# Side-chain swaps in a minibinder against Imm1

The target was immunity protein Imm1 from Pseudonocardiaceae.

Target sequence: MRAVTRYAWADTAFDLAWTLAVTTGRTEYEVLAAYGVGGDAQPTDVTFEAALAEHNEHVDDYGLLQLTRHDECVLAIEPNGWVGNAPAVARQLASPSGLFVSVYWSANGDHQIVQARDGQLVGRFDPTFIGLPAGANDMLPGWVEPEDFPLDHLKSASLAAVERVTAVAFEESWLTTPLPTYRLPA

Starting binder: MLRKGNRDLGIVLAQVAKDDPSIYDDKEASSMVFVTLKKLVFSEEELDPEAKAREFMDALGITDPEKRERIREIVSKQYRKHLKRKRR

Predicted starting complex, target first:
């Protein structure tokens, strides 16, 4: 449970909606293109909290995408957005080779993990229902075990799963650091 | 915008915390209330809340009769309140 303990902050104070995506083998430009952001778009550097506040004021107008690079991976963060949790985006950003993982959750109980590798979707599942009949339509990667997603730690377990798959340990400070932020098409 | 969250579960869970806050002293029970209400609220059709709770408690090995009854009561109460709100 060491990785889940590292992410305990997600279980107690992080009840907002967001998507975190991590991909290897892609440039920031390729990630922007997959999210529908034009190549001449100019970002604004803002924190996650500021981006979420902006999005809340423009919820029907446009979404927001924050980018950063860590080692060989591009991280994409969407306050209250889910473009990176679409299987088509996952397949595109893992094509022709590479790895893509995203996790989305909302304050209203939505929760989904998507994984693609080398152009193929390898996972799409709601961790809430692992080991229950309600998850029959999910696509589970082979590494998923029910004990990895305890019901009282689903969010921290989801971040631990991203780290396990990508070797990127998400840092809470990335939510407080200004990051390049782009508008997503409505 | 491939998917938008449904605010209904958030409202239901806030009512659980208001009406039965001590359920959160038992992580297994509060987790069972959560997963069962999530299934009920997200389902397109109206389900039997007691049958769903029993199915999930059986699947996860919850056998204590007092705990099972408390989970059943909270789930049934809050699902009925949810259905009443939805019909208005």
């Amino acid at each position: 449970m060491r990785a889940v303990t590292r992410y305990a902050w997600a279980d107690t104070a992080f009840d907002l909606a967001w998507t975190l995506a991590v991909t290897t083998g892609r440039t920031e430009y390729e990630v922007l293109a997959a999210y529908g952001v034009g190549g001449d778009a100019q970002p604004t550097d803002v924190t996650f909290e500021a981006a979420l506040a902006e999005h809340n004021e423009h919820v029907d107008d446009y979404g927001l995408l924050q980018l950063t690079r860590h080692d060989e991976c591009v991280l994409a963060i969407e306050p209250n957005g889910w473009v990176g949790n679409a299987p088509a985006v996952a397949r595109q950003l893992a094509s022709p080779s590479g790895l893509f993982v995203s996790v989305y959750w909302s304050a209203n109980g939505d929760h989904q993990i998507v994984q693609a590798r080398d152009g193929q979707l390898v996972g799409r599942f709601d961790p809430t229902f692992i080991g229950l009949p309600a998850g029959a339509n999910d696509m589970l990667p082979g590494w998923v075990e029910p004990e990895d997603f305890p019901l009282d730690h689903l969010k921290s377990a989801s971040l631990a799963a991203v780290e396990r798959v990508t070797a990127v340990a998400f840092e809470e400070s990335w939510l407080t650091t200004p990051l390049p932020t782009y508008r997503l098409p409505a | 915008m491939l998917r938008k969250g449904n605010r209904d579960l958030g409202i239901v869970l806030a009512q659980v915390a208001k009406d039965d806050p001590s359920i959160y002293d038992d992580k297994e029970a509060s987790s069972m209330v959560f997963v069962t209400l999530k299934k009920l609220v997200f389902s397109e059709e109206e389900l039997d809340p007691e049958a769903k709770a029993r199915e999930f408690m059986d699947a996860l090995g919850i056998t204590d009769p007092e705990k099972r009854e408390r989970i059943r009561e909270i789930v049934s109460k809050q699902y009925r309140k949810h259905l009443k709100r939805k019909r208005r």

All structures and binding outcomes here were computed, and none was measured.

## Helices 3 and 4 and the N-terminal loop

The binder with Lys27→Arg + Glu55→Met was predicted to bind far less avidly than the starting design, which remained the incumbent. Binder Lys27, in helix 3, had grazed target Asp152, and binder Glu55, in helix 4, had grazed target Pro133. The mutant could not be placed reliably, and such faint contacts did not explain the drop.

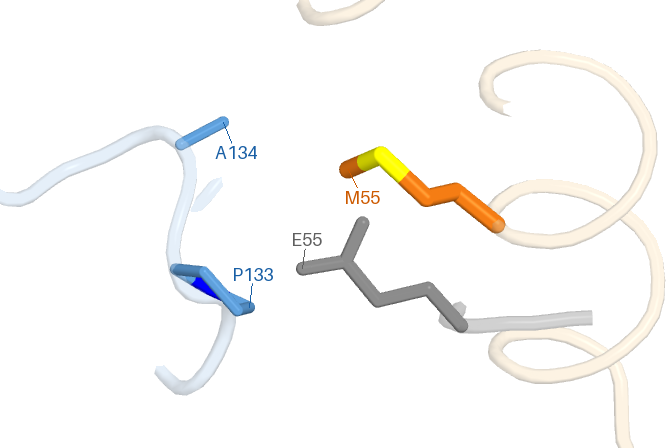
Glu55→Met is overlaid on the earlier pose, with the old side chain gray, the new one orange, and target Pro133 and Ala134 blue. Only one of the repeated predictions is pictured each time, with dashes for its possible hydrogen bonds; some don't hold up in repeat predictions, and the text doesn't count them.

The Leu2→Lys + Phe56→Tyr mutant was expected to bind far more avidly than the incumbent, and replaced it. Binder position 2, in the N-terminal loop, only brushed target Trp82 either way. In helix 4, Phe56 had rested against target Leu132, whereas tyrosine also reached Pro133. Aromatic rings sit well against proline, so this may have helped, although the swaps were not tested separately.

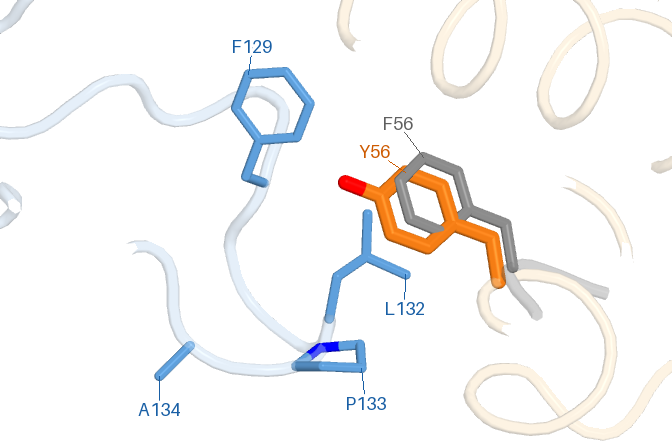
Phe56→Tyr is shown with target Phe129, Leu132, Pro133 and Ala134.

After Lys2→Arg + Phe34→Ala, modelled binding moved sharply downward from the incumbent's. Binder Lys2 had hardly met target Trp82, but Phe34, in helix 3, had leaned on target Thr128. No dependable pose emerged. Losing a large ring seemed a likelier cause than exchanging one positive residue for another.

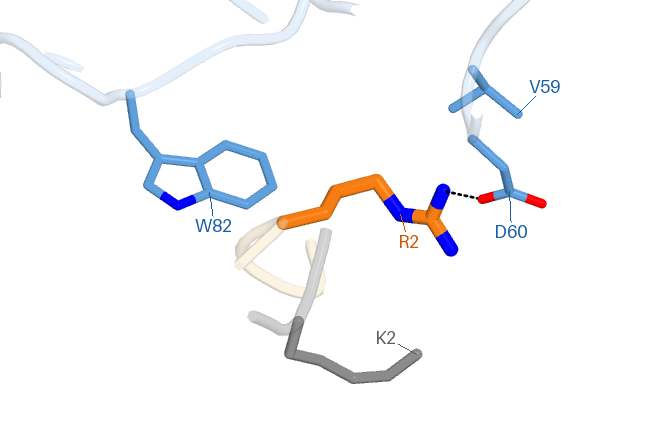
Lys2→Arg is shown with target Val59, Asp60 and Trp82.

Lys4→Asn + Ala59→Leu was predicted to be strongly affinity-lowering. Binder loop position 4 lost its faint touch on target Trp82. In helix 4, Ala59 had skimmed target Leu132 and Pro133, and leucine settled onto Pro133. However, binder Glu55 and Tyr56 came off that proline, and binder Val35 left target Leu132. The larger side chain may have gained its contact at its neighbours' expense.

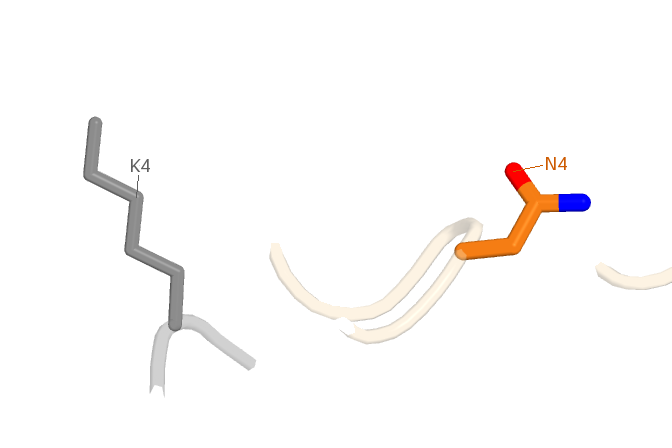
Lys4→Asn is shown with the old binder overlaid on the new pose.

Built from the incumbent, the Phe42→Asn + Leu60→Trp mutant was computed to be much the weaker binder. Phe42, in helix 3, had covered target Gly109 and Asp110, while asparagine found no lasting partner. Binder position 60, in helix 4, switched from target Leu132 to Leu151. Either the missing phenyl ring or a tryptophan too bulky for leucine's place could have been responsible.

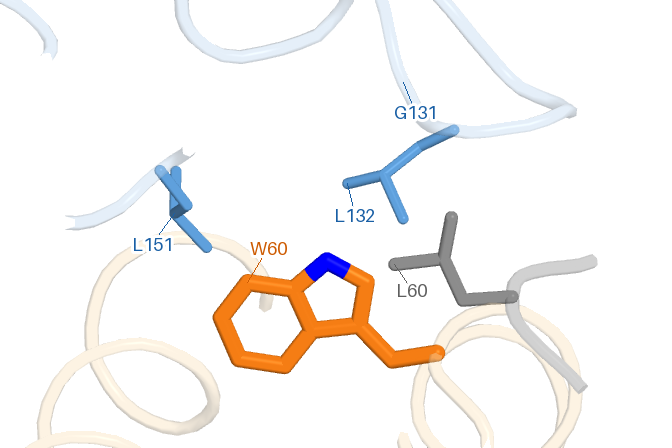
Leu60→Trp is shown with target Gly131, Leu132 and Leu151.

Adding Lys38→Met + Leu60→Met was expected to make binding far weaker. Binder Lys38, in helix 3, had formed a salt bridge with target Asp126, hydrogen-bonded to Thr128 and the Gly109 backbone, and lain against Thr128 and Phe129. Methionine has similar reach but neither the charge nor the hydrogen-bond donor. That probably mattered, though the mutant gave no trustworthy pose and also altered the binder leucine facing target Leu132.

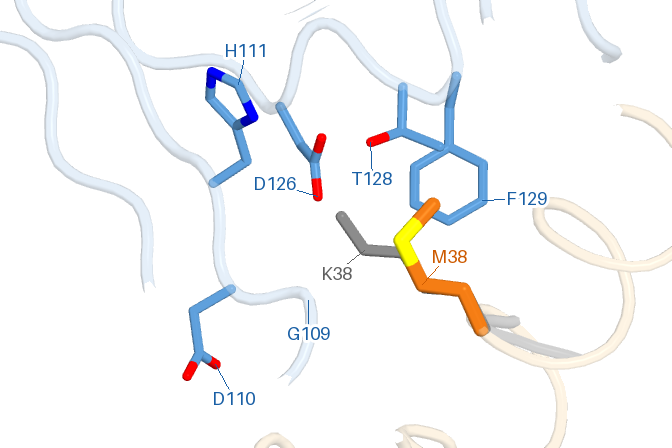
Lys38→Met is overlaid on the earlier pose near target Gly109, Asp126, Thr128 and Phe129.

## Helix 1, the loop and the target's hydrophobic patch

The binder with Gly10→Ser + Tyr56→Asp was predicted to bind much less avidly than the incumbent. In helix 1, serine turned a glancing contact with target Asn108 into a hydrogen bond. Binder Asp56 still met target Leu132, but both it and binder Glu55 were off Pro133. Putting a carboxylate on a nonpolar surface plausibly cost more than the new bond returned.

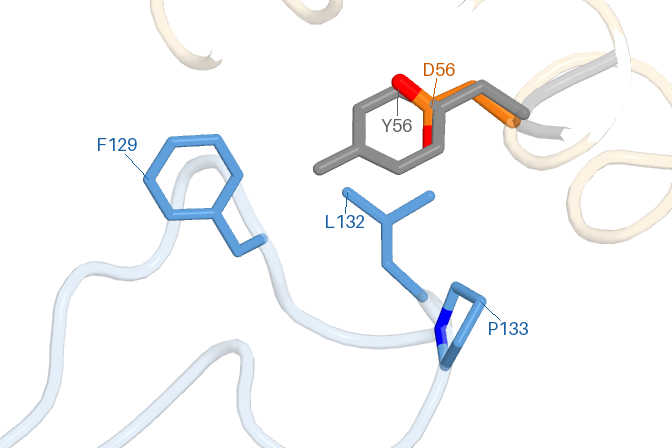
Tyr56→Asp is shown with target Phe129, Leu132 and Pro133.

The Arg3→Gly + Glu55→Met mutant was likely, by the model, to bind far less avidly than the incumbent. Binder Arg3 had only skimmed target Val59 and Trp82, while binder Glu55 had rested on Pro133. The mutant's placement was uncertain. Glycine may have loosened the loop, but Glu55→Met had also appeared in an earlier losing pair, so both swaps were suspect.

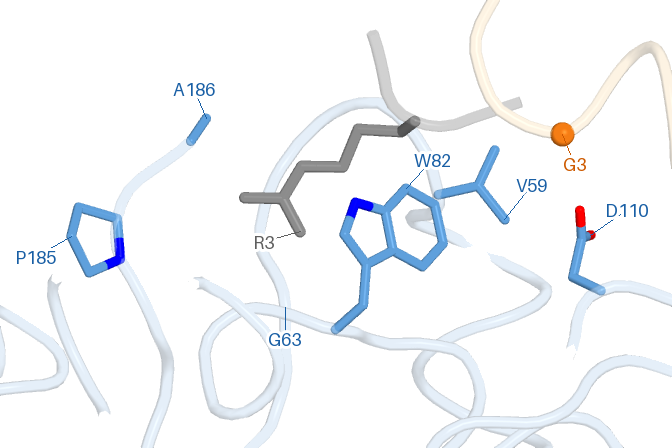
Arg3→Gly is overlaid on the earlier pose near target Val59, Trp82 and Asp110.

With Arg7→Lys + Val35→Ala, modelled binding moved upward, and this mutant became the incumbent. Binder position 7, in helix 1, eased away from target Asn108. Val35, in helix 3, had touched target Thr128, Phe129, Leu132 and Leu151, and alanine kept only Leu151. Meanwhile, binder Phe34 gained contact with target Gly109, and binder Leu60 with target Leu151. A smaller residue perhaps let the helices settle more comfortably, though neither swap was isolated.

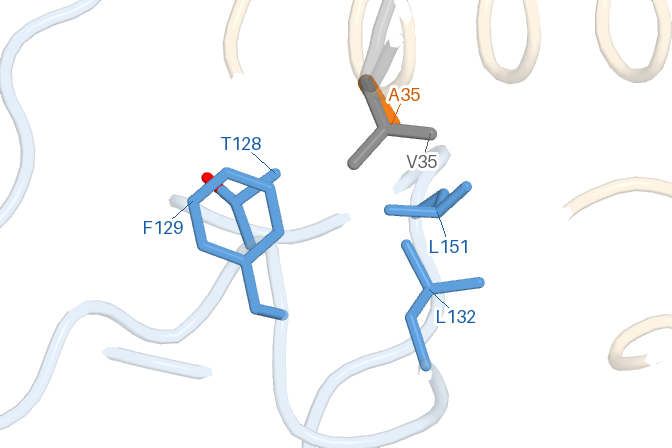
Val35→Ala is shown with target Thr128, Phe129, Leu132 and Leu151.

Ser31→Leu + Tyr56→Phe was predicted to be roughly affinity-preserving, so the incumbent stayed. In helix 3, leucine kept serine's contact with target Leu151 and added Asp152. Binder Phe56 covered target Phe129, Leu132 and Pro133 as tyrosine had, plus Ala134. The ring apparently sufficed for that packing without its hydroxyl, although opposing effects of the swaps could have cancelled.

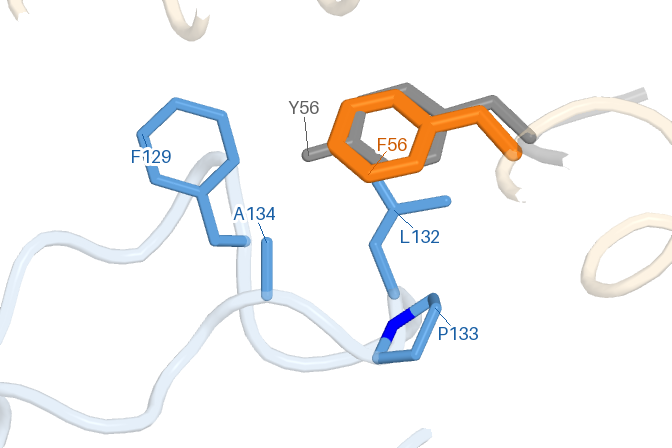
Tyr56→Phe is shown with target Phe129, Leu132, Pro133 and Ala134.

Made from the same incumbent, the Lys7→Arg + Tyr56→Thr mutant was modelled as by far the weaker binder. It had no convincing pose. Binder Lys7 had merely brushed target Asn108, and earlier incumbents had carried arginine there. Suspicion therefore fell on threonine, which is short, branched and probably unable to span target Phe129, Leu132 and Pro133 as the ring had.

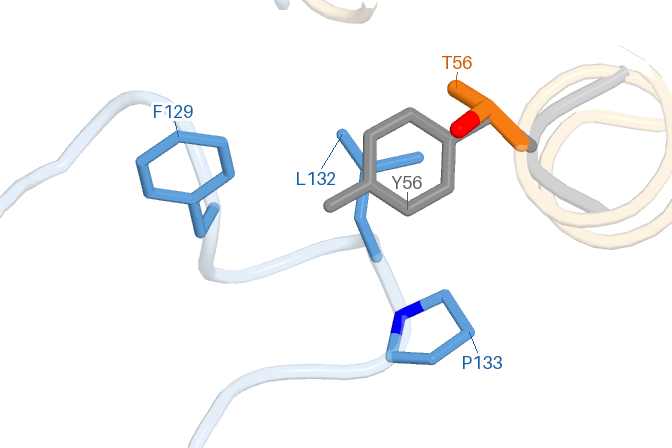
Tyr56→Thr is overlaid on the earlier pose near target Phe129, Leu132 and Pro133.

Adding Arg3→Phe + Ser31→Leu was expected to make binding little different, and the pair was not kept. Binder Arg3 had no stable partner in this incumbent, while phenylalanine lay against target Asn108. Binder Leu31 again reached target Leu151 and Asp152, and binder Lys4 gained Trp82. These gains may have been offset as binder Asn6 lost its hydrogen bond and packing with target Asp110, and binder Leu60 left Leu151.

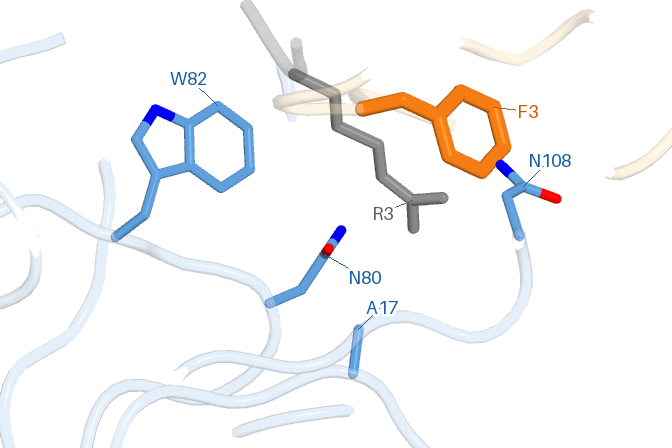
Arg3→Phe is shown with target Ala17, Asn80, Trp82 and Asn108.

## Around target Asp110, Pro133 and Asp152

The binder with Asn6→Leu + Glu55→Phe was predicted to bind far less avidly than the incumbent. Asn6, in helix 1, had hydrogen-bonded to target Asp110, which a leucine side chain cannot do, and binder Glu55 had lain against target Pro133. Losing the polar contact was a reasonable explanation, but the mutant could not be positioned reliably, and either swap might have hurt.

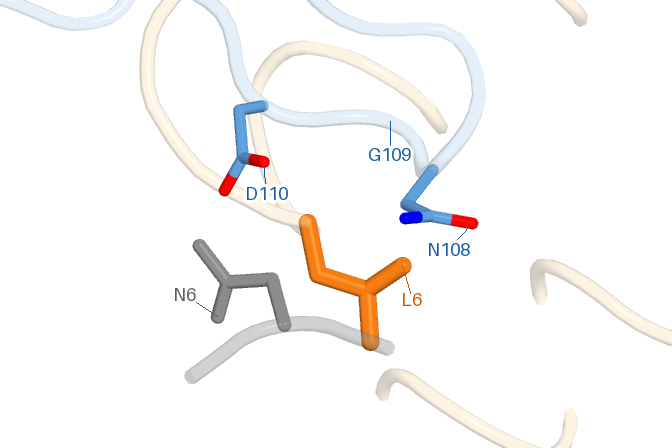
Asn6→Leu is overlaid on the earlier pose near target Asn108, Gly109 and Asp110.

The Gly10→Arg + Tyr56→Met mutant was expected to bind much less avidly than the incumbent. The binder shifted, and neither new residue held a contact, whereas Gly10 had grazed target Asn108 and Tyr56 had covered target Phe129, Leu132 and Pro133. Binder Asn6 also left target Asp110, and binder Ala59 left Pro133. Crowding by arginine, loss of the ring, or both may have displaced it.

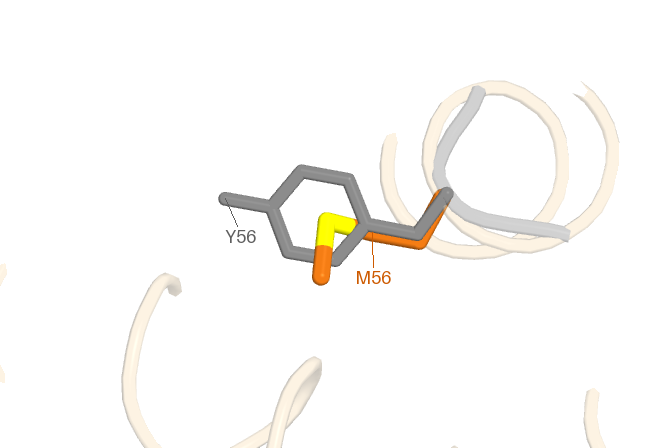
Tyr56→Met is shown with the old binder overlaid on the new pose.

After Lys7→Glu + Ser31→Leu, computed binding moved upward, and the mutant took over as incumbent. Binder Leu31 added target Asp152 to its Leu151 contact, while binder position 7 still only brushed Asn108. Binder Arg3 gained a salt bridge with target Asp110, and binder Asn6 traded its hydrogen bond to Asp110 for one to target Ser106 and a backbone bond with Asn108. Binder Leu60 left target Leu151. Since Leu31 had also featured in neutral pairs, the charge reversal may have helped by rearranging its polar neighbours, but it was never tested alone.

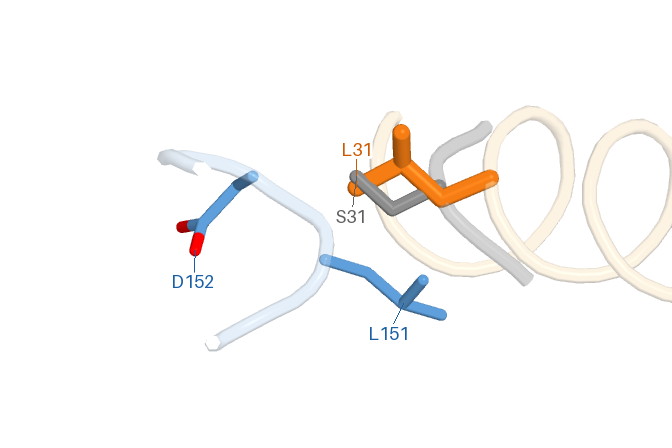
Ser31→Leu is shown with target Leu151 and Asp152.

Arg3→Phe + Asn6→Pro was predicted to lower affinity severely. Binder Arg3 had by now been lying against target Trp82 and Tyr104, hydrogen-bonding to Asn85 and pairing with Asp110. Phenylalanine merely rested on Asp110. Proline at binder position 6 lost the bonds to target Ser106 and Asn108, and binder Ala59 left Pro133. A new salt bridge from binder Lys27 to target Asp152 did not compensate. Phe3 had been tolerated earlier, so the cost probably lay in arginine's new role, the proline, or both.

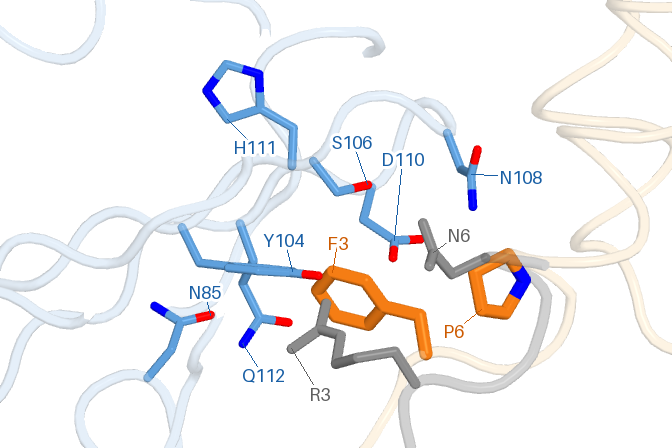
Arg3→Phe + Asn6→Pro is shown with target Asn85, Tyr104, Ser106, Asn108 and Asp110.

Derived from the incumbent, the Lys27→Asn + Tyr56→Gln mutant was computed to be a far weaker binder. Its pose was unresolved. Binder Lys27 had scarcely reached target Asp152, so the likelier loss was Tyr56, whose flat ring suited target Phe129, Leu132 and Pro133 better than a flexible, polar amide presumably could.

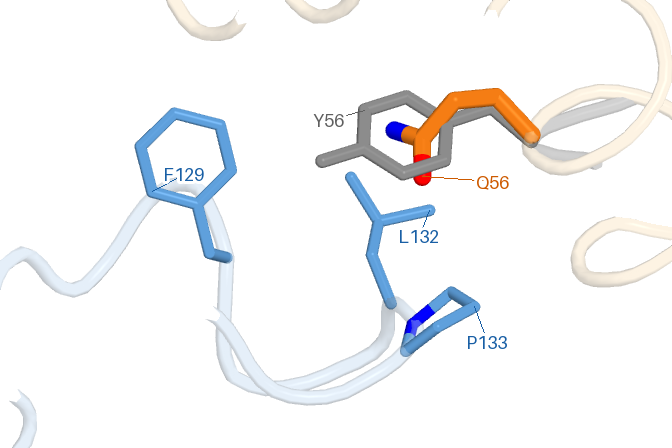
Tyr56→Gln is overlaid on the earlier pose near target Phe129, Leu132 and Pro133.

## Helix 2 and the contact with target Phe129

Adding Asp25→Glu + Lys39→Phe was expected to leave binding about the same, and the incumbent stayed. Binder position 25, in helix 2, had no lasting contact in either form. In helix 3, Lys39 and Phe39 both lay against target Phe129, suggesting that lysine's hydrocarbon stem already supplied the useful packing.

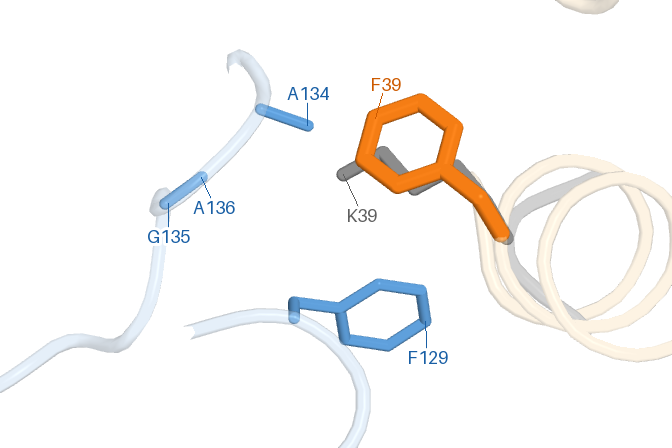
Lys39→Phe is shown with target Phe129, Ala134, Gly135 and Ala136.

## The whole interface

The best design carried Leu2→Lys + Arg7→Glu + Ser31→Leu + Val35→Ala + Phe56→Tyr and was predicted to bind far better than the start, with a confidently modelled interface.

Final binder: MKRKGNEDLGIVLAQVAKDDPSIYDDKEASLMVFATLKKLVFSEEELDPEAKAREYMDALGITDPEKRERIREIVSKQYRKHLKRKRR

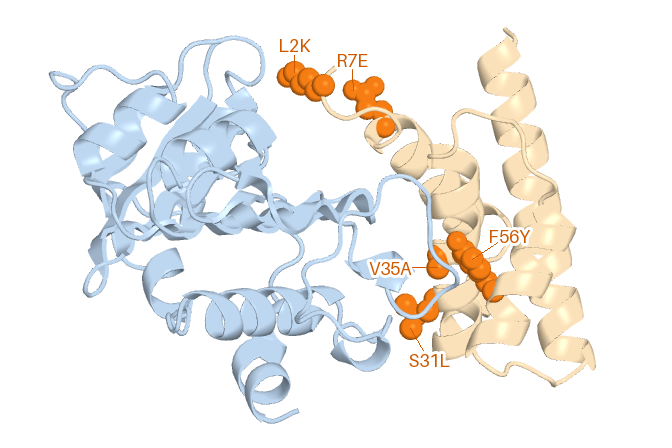
The final complex is shown with the target pale blue, the binder pale orange and side chains that differ from the start as orange spheres.

Because swaps came in pairs, the preferences at single positions remained inferences. The predictions most consistently favored an aromatic ring, tyrosine or phenylalanine, at binder position 56, over target Phe129, Leu132 and Pro133. Nearby they favored keeping the binder's Glu55, small Ala59 and Leu60. On helix 3, they favored Leu31 and a small Ala35 against target Leu151, with Phe34 and Phe42 over target Gly109 and Asp110. Binder position 39 accepted lysine or phenylalanine.

For polar contacts, the predictions favored a positive binder Lys38 facing target Asp126, binder Arg3 between target Asn85 and Asp110, and a hydrogen-bonding binder Asn6 beside target Ser106 and Asn108. They disfavored mutants that removed the binder's rings at 34, 42 or 56, made 6 or 38 nonpolar, put a hydrophobic residue at 55, or added bulk at 10, 59 or 60, even when the swap gained a contact of its own.